The target is the large ribosomal RNA subunit accumulation protein YceD from Xanthomonadales.

Target sequence: MVSARRSFQGSLPVAAMPRLCEVLASKEGLAQYELDFGRDEYGTAYLDVRVQAPLWLICQRSLEPFVMPVSLESRLGLIRSERDESALPAGYEPLLIGEDDKLSLLDVIEDELLLELPLIPINPDSELPEEVTRPPEEQVPADERPKNPFAVLRELKKT

Starting minibinder sequence: GEREEKEKLVNKIMQVAFEKGYPKAEEVGFDIEKDTLYISLEDEDGYSIEINENYKLEILEAILKAIQ

Predicted structure:
């Protein structure tokens, strides 16, 4: 049946996804989801997943938490055997189902979100921690010798 | 109609189960063979129920009220 489909939408607290929370800086946030089940012309069952979620990550450059907005869309082809993966149409991702023919929708949403996370999160607006930069020795004003006691002492010793 | 009302109720039940894990929502899923949404909930006494959209409207309403 080509035109038959089931459509579900709503929100899911990030805190309700425990595997995702293990790699996040905070459980805060609400994921918005849309799930659409269908079968294509050749009888292939699919699940279209759309998720939008603000995910808290730790920037690996600055070591500060930041929000990464995730927006994903995937078509999952439902298969019963890994051998069937090669028969999926282009653009379908495989989703292997068990013998009971049941899917955990929470697990699917969580898996898709986990796949969107970068291995090394970087906040594009981040800066290095101030202590890593070289501001103390470069805080010498153009008009004066530095107010840093070490700089004054070093000048005296070099004489 | 009644079908549209059932779809709204099933969606709401799924939403509450996601948010609350009531009281130990074991699984919210889809039965591919039957094209049926199911929600498997376990109460505090260990009794489980499976909710699907073929239930009568009043049963779905009662389930929603019971899980809040």

All structures and changes in binding described here come from prediction, not from measurement.

The first variant, A25I in the binder's first strand, is predicted to boost binding greatly. Ala25 has no steady contact, and isoleucine only grazes target Leu106, which hardly explains so large a gain. The effect may be indirect: binder Phe18 trades target Tyr33 for Pro13 and Ala16, and binder Val28 reaches target Leu106. This variant becomes the running best.

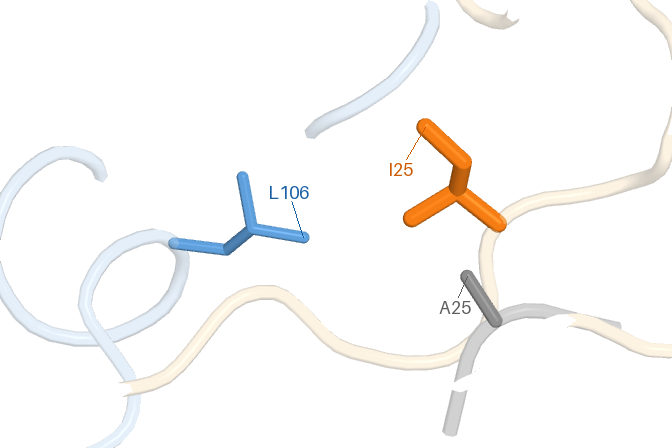
A25I beside target Leu106, with the old side chain in gray, the new one in orange and the target in blue. In every panel, a dashed line is a polar contact in that particular model; a bond that most other predictions lack is treated as absent in the text.

G29Y+E33N is computed to be favorable. In the first strand, Tyr29 rests against target Lys102, displacing, it seems, binder Tyr38 and Glu50. In the following loop, Asn33 hydrogen-bonds to target Asp101, where glutamate had placed a like charge. Added packing and relieved repulsion could each contribute, and both substitutions are carried forward.

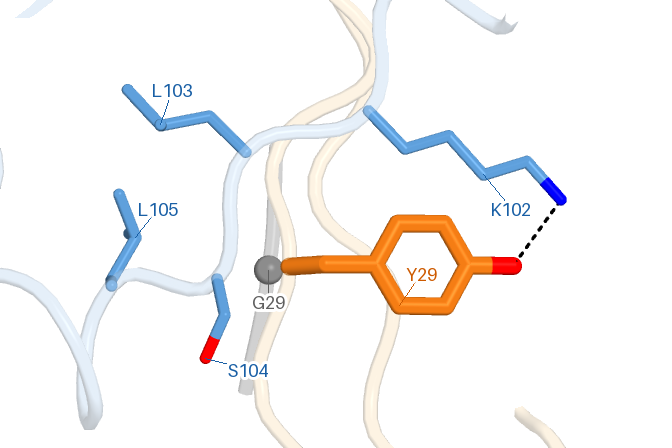
G29Y with target Lys102, Leu103, Ser104 and Leu105.

I32A+L37V ranks far lower than the running best. Loop residue Ile32 had lain against target Ile97, and second-strand Leu37 against target Phe8. The variant cannot be placed reliably on the target, so its contacts are unknown, but shortening both side chains plausibly removes needed hydrophobic surface.

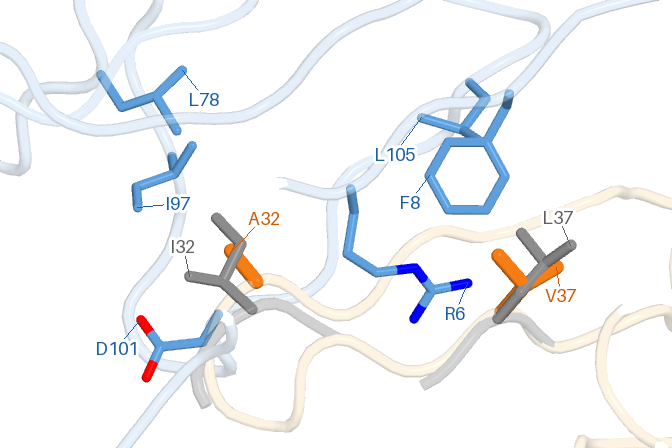
I32A+L37V laid onto the earlier design's pose, near target Phe8, Leu78 and Ile97.

V28Q+F30I, both in the first strand, leaves predicted affinity about the same. Gln28 replaces valine's backbone pairing with hydrogen bonds to target Ser104 and the backbone of Leu105 and Leu106. Ile30 keeps target Phe8 and Phe37 but gives up Arg6 and Leu105. Binder Gln15 loses its hydrogen bonds, so gains and losses may cancel. Neither substitution is kept.

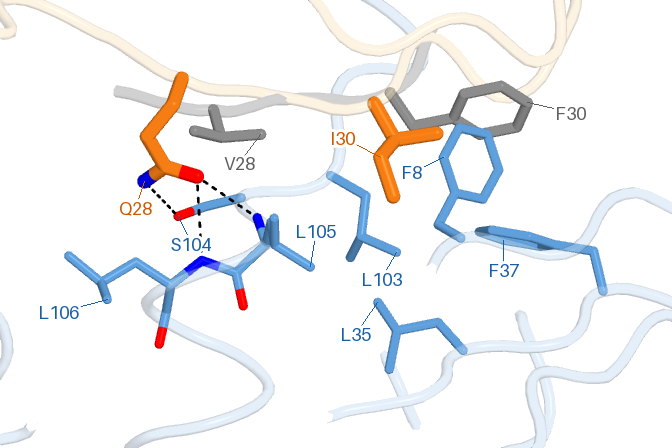
V28Q+F30I among target Phe8, Phe37, Ser104, Leu105 and Leu106.

Q15E+F18Y+N33E is strongly disfavored by the calculation. In the first helix, Glu15 lacks the hydrogen bonds that glutamine made to target Tyr33 and the Ser11 backbone, and Tyr18 loses target Ala16. Binder Glu33 again sets a negative charge beside target Asp101. Any of these could be costly, and their effects cannot be separated.

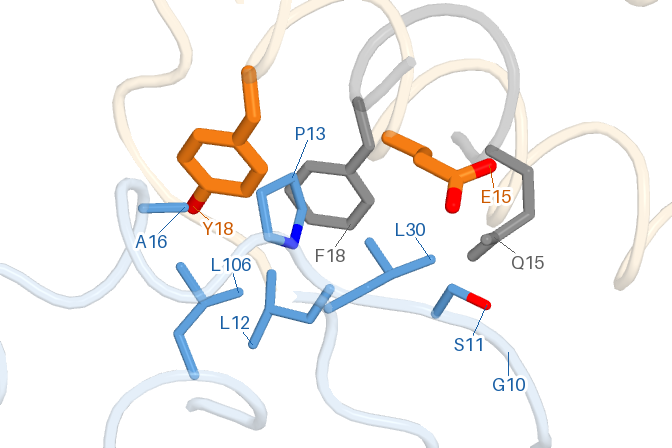
Q15E+F18Y with target Ser11, Leu12, Pro13 and Ala16.

I32M alone is predicted to diminish binding sharply. Methionine preserves the loop's backbone hydrogen bond with target Asp101, but meets Phe37 and Leu78 instead of Ile97. Farther away, binder Gln15 loses its hydrogen bonds, suggesting that the longer, unbranched side chain alters how the whole binder sits.

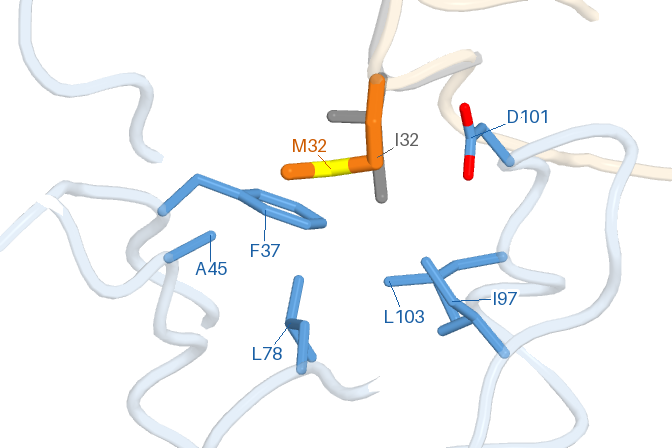
I32M among target Phe37, Leu78, Ile97 and Asp101.

With F18L+E19K in the first helix, predicted affinity is much lower. Phe18 had covered target Leu12, Pro13 and Ala16, whereas leucine turns toward Tyr33 and Leu105. Lys19 reaches target Pro13 from a previously unengaged position, but binder Gln15 again loses its hydrogen bonds. The aromatic ring may help seat the helix, although the lysine could share the blame.

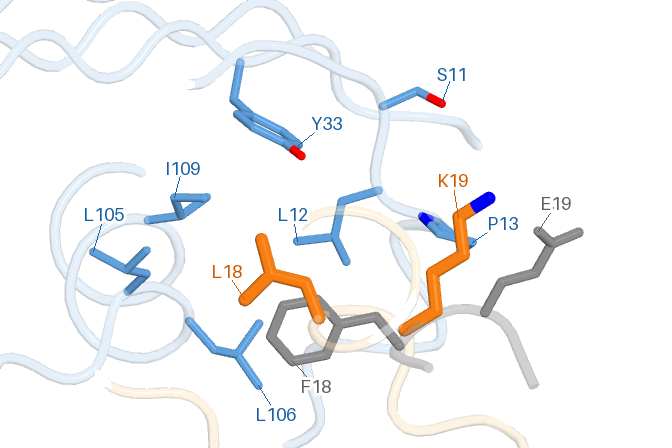
F18L+E19K near target Leu12, Pro13, Tyr33 and Leu105, with the old binder laid onto the new pose.

Y29V+N33E is computed to be highly unfavorable. Val29 still touches target Lys102 and adds Leu103. Glu33 forms a salt bridge with target Arg80, but exchanges the hydrogen bond to Asp101 for a close approach of like charges. The salt bridge apparently cannot offset that repulsion, the loss of the tyrosine ring, or both.

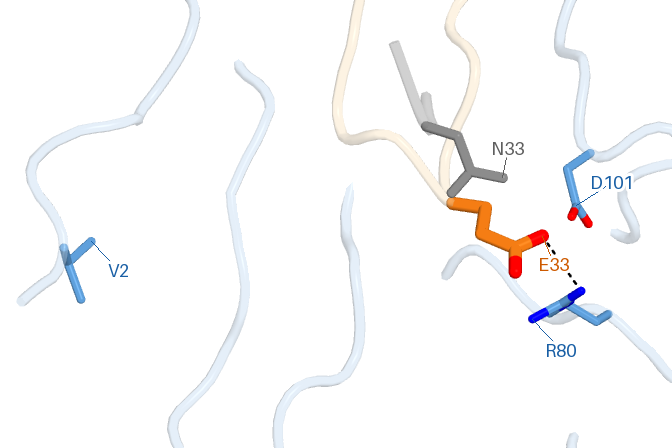
N33E with target Val2, Arg80 and Asp101.

E19L+V28W+F30I ranks higher than the running best. Trp28 retains valine's backbone pairing and its contacts with target Leu105 and Leu106, while extending to Tyr33, Leu35 and Ile109. Ile30 lies against target Val2, Phe8, Phe37 and Leu103, and Leu19 merely brushes target Leu30. Since F30I brought no net gain alongside Gln28, the large indole filling a hydrophobic patch is the likeliest cause, though it is not tested alone. All three substitutions join the running best.

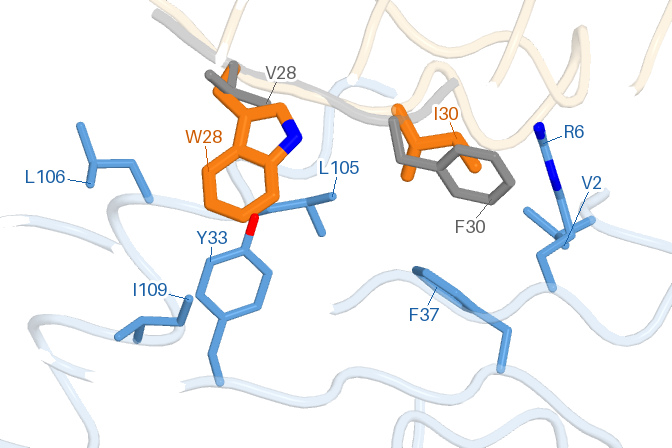
V28W+F30I among target Val2, Tyr33, Phe37, Leu105, Leu106 and Ile109.

Q15V, in the first helix, is predicted to diminish binding greatly. Glutamine had touched target Gly10 and hydrogen-bonded to Tyr33 and the Ser11 backbone. Valine, short and nonpolar, can make no such side-chain bonds and scarcely reaches Ser11, while binder Trp28 loses target Leu35. This single substitution suggests that Gln15 is a polar anchor for the helix.

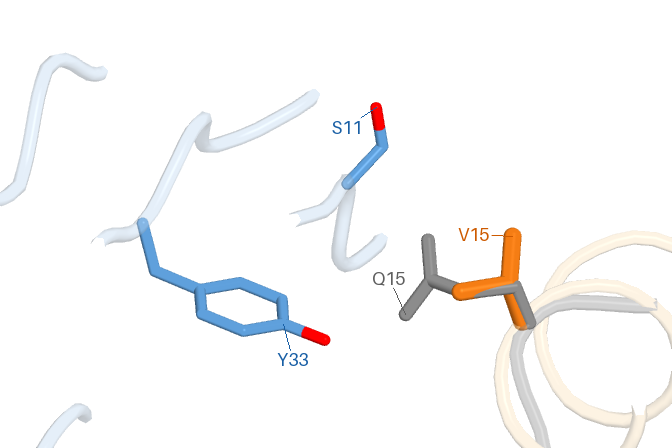
Q15V near target Ser11 and Tyr33, with the old binder laid onto the new pose.

The calculation disfavors F18V+I30F+N33K. Val18 holds target Leu12 and Pro13 but not Ala16. Phe30 gains target Arg6 at the expense of side-chain contact with Val2 and Leu103. Lys33 loses the backbone hydrogen bond to target Met1 and, despite its positive charge, forms no salt bridge with Asp101. The penalty may be spread over these sites.

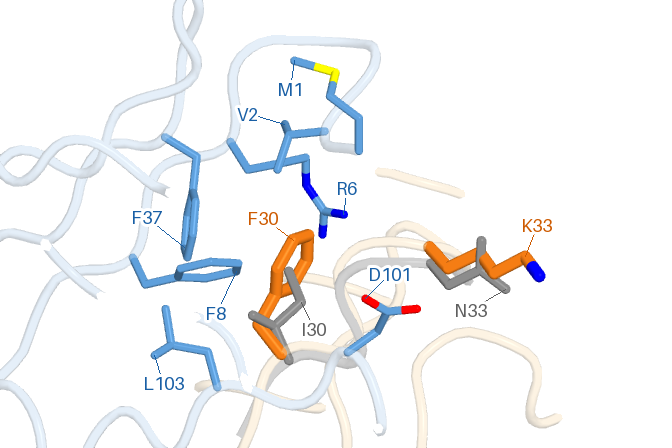
I30F+N33K with target Met1, Val2, Arg6, Asp101 and Leu103.

Q15V+I30F+N33K ranks far lower. Val15 only skims target Ser11 and Tyr33, Phe30 gives up target Val2, and Lys33 no longer pairs with target Met1. Because Q15V is very costly alone, the missing glutamine may be enough to explain the result.

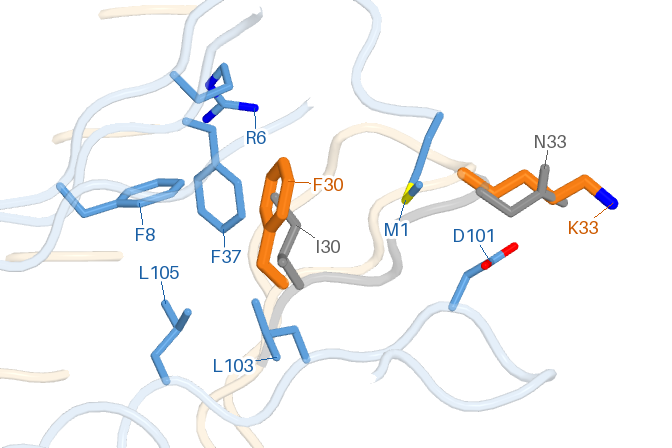
I30F+N33K near target Met1, Phe8, Phe37, Asp101 and Leu105.

For Q15V+I30F, predicted affinity is again much lower. Val15 touches target Pro13 in place of glutamine's partners, and Phe30 exchanges target Val2 and Leu103 side-chain contacts for Arg6 and Leu105. Keeping binder Asn33 does not rescue the variant, nor do new hydrogen bonds from binder Asn11 to target Ser11 and Tyr33.

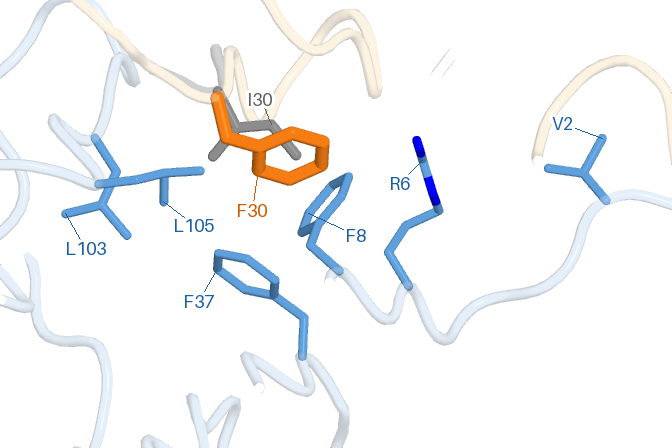
I30F among target Val2, Arg6, Phe8, Phe37, Leu103 and Leu105.

I32Y+T36W is computed to be strongly unfavorable. Ile32 had nestled against target Ile97 and Leu103, its backbone bonded to Met1, Val2 and Asp101, while second-strand Thr36 lay at the edge of target Arg6. No dependable arrangement emerges for the variant, so crowding by the aromatic rings is only a conjecture.

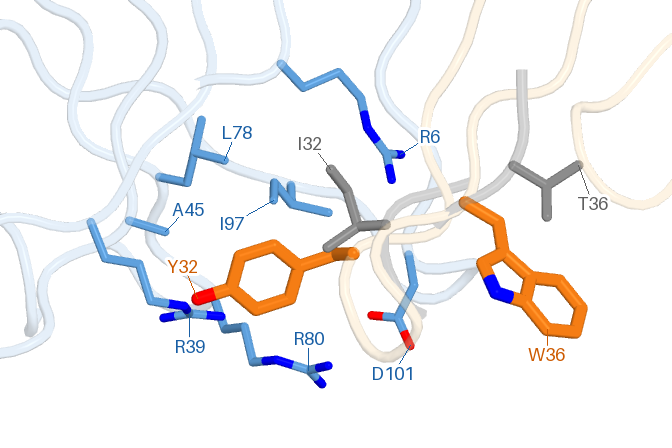
I32Y+T36W with target Arg6, Leu78, Ile97 and Asp101.

N33L+D35A is predicted to diminish binding. Leu33 still touches target Asp101 but loses the backbone bond to Met1. In the second strand, Ala35 keeps its backbone hydrogen bond to target Arg6 but cannot form aspartate's salt bridge. Either lost polar interaction could account for the decline.

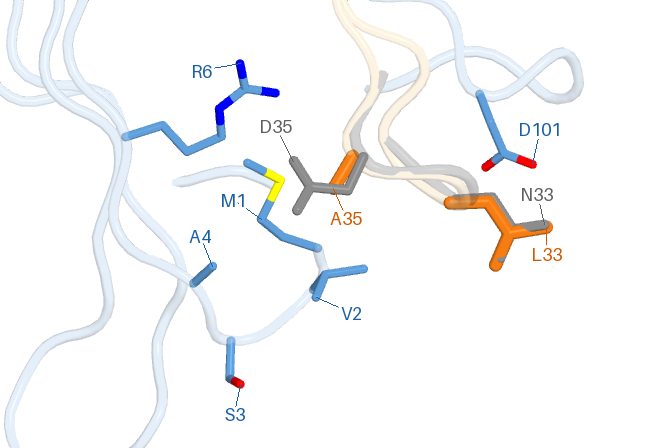
N33L+D35A near target Met1, Val2, Arg6 and Asp101.

I32L ranks about level with the running best. Leucine maintains contact with target Ile97 and Leu103 and the backbone bonds to Val2 and Asp101, though not to Met1. Set against the methionine result, this suggests that the site suits a branched aliphatic side chain. Ile32 is retained.

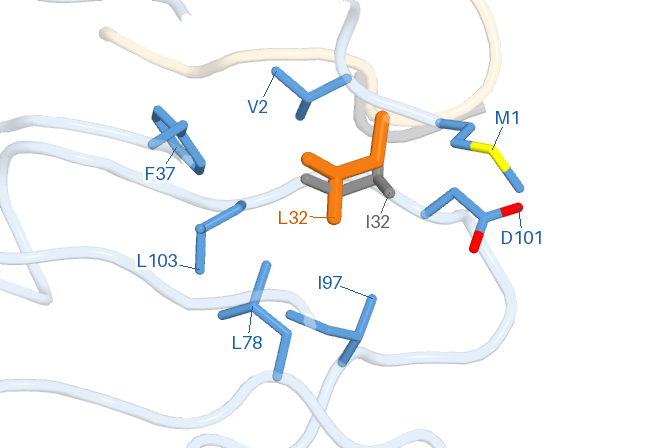
I32L with target Met1, Val2, Ile97, Asp101 and Leu103.

The best design overall carries E19L+A25I+V28W+G29Y+F30I+E33N. Its predicted affinity is far higher than that of the starting design, and its interface is modelled with confidence.

Final sequence: GEREEKEKLVNKIMQVAFLKGYPKIEEWYIDINKDTLYISLEDEDGYSIEINENYKLEILEAILKAIQ

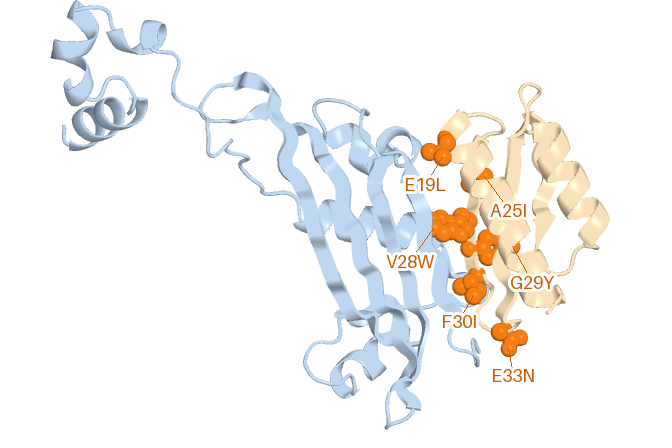
The final complex, with the target in pale blue, the binder in pale orange and the side chains that differ from the start as orange spheres.

The predictions favor a binder whose first strand and adjoining loop pair with the backbone of target Asp101, Leu103 and Leu105 while presenting hydrophobic side chains. On the binder, these are a large aromatic at position 28 and isoleucine at 30, which were favored together, and isoleucine or leucine at 32. Ile25 is strongly favored despite little direct contact. In the helix, the preference is for Gln15, hydrogen-bonding to target Ser11 and Tyr33, and Phe18, covering target Leu12, Pro13 and Ala16. The support for Phe18 comes only from combined substitutions, as does that for binder Tyr29 against target Lys102, neutral Asn33 beside target Asp101, and acidic Asp35 opposite target Arg6.

The calculations argue most directly against valine at binder position 15 and methionine at 32. With less certainty, they also discourage very small or aromatic residues at 32, replacing Phe18, and placing a glutamate at 33 next to target Asp101.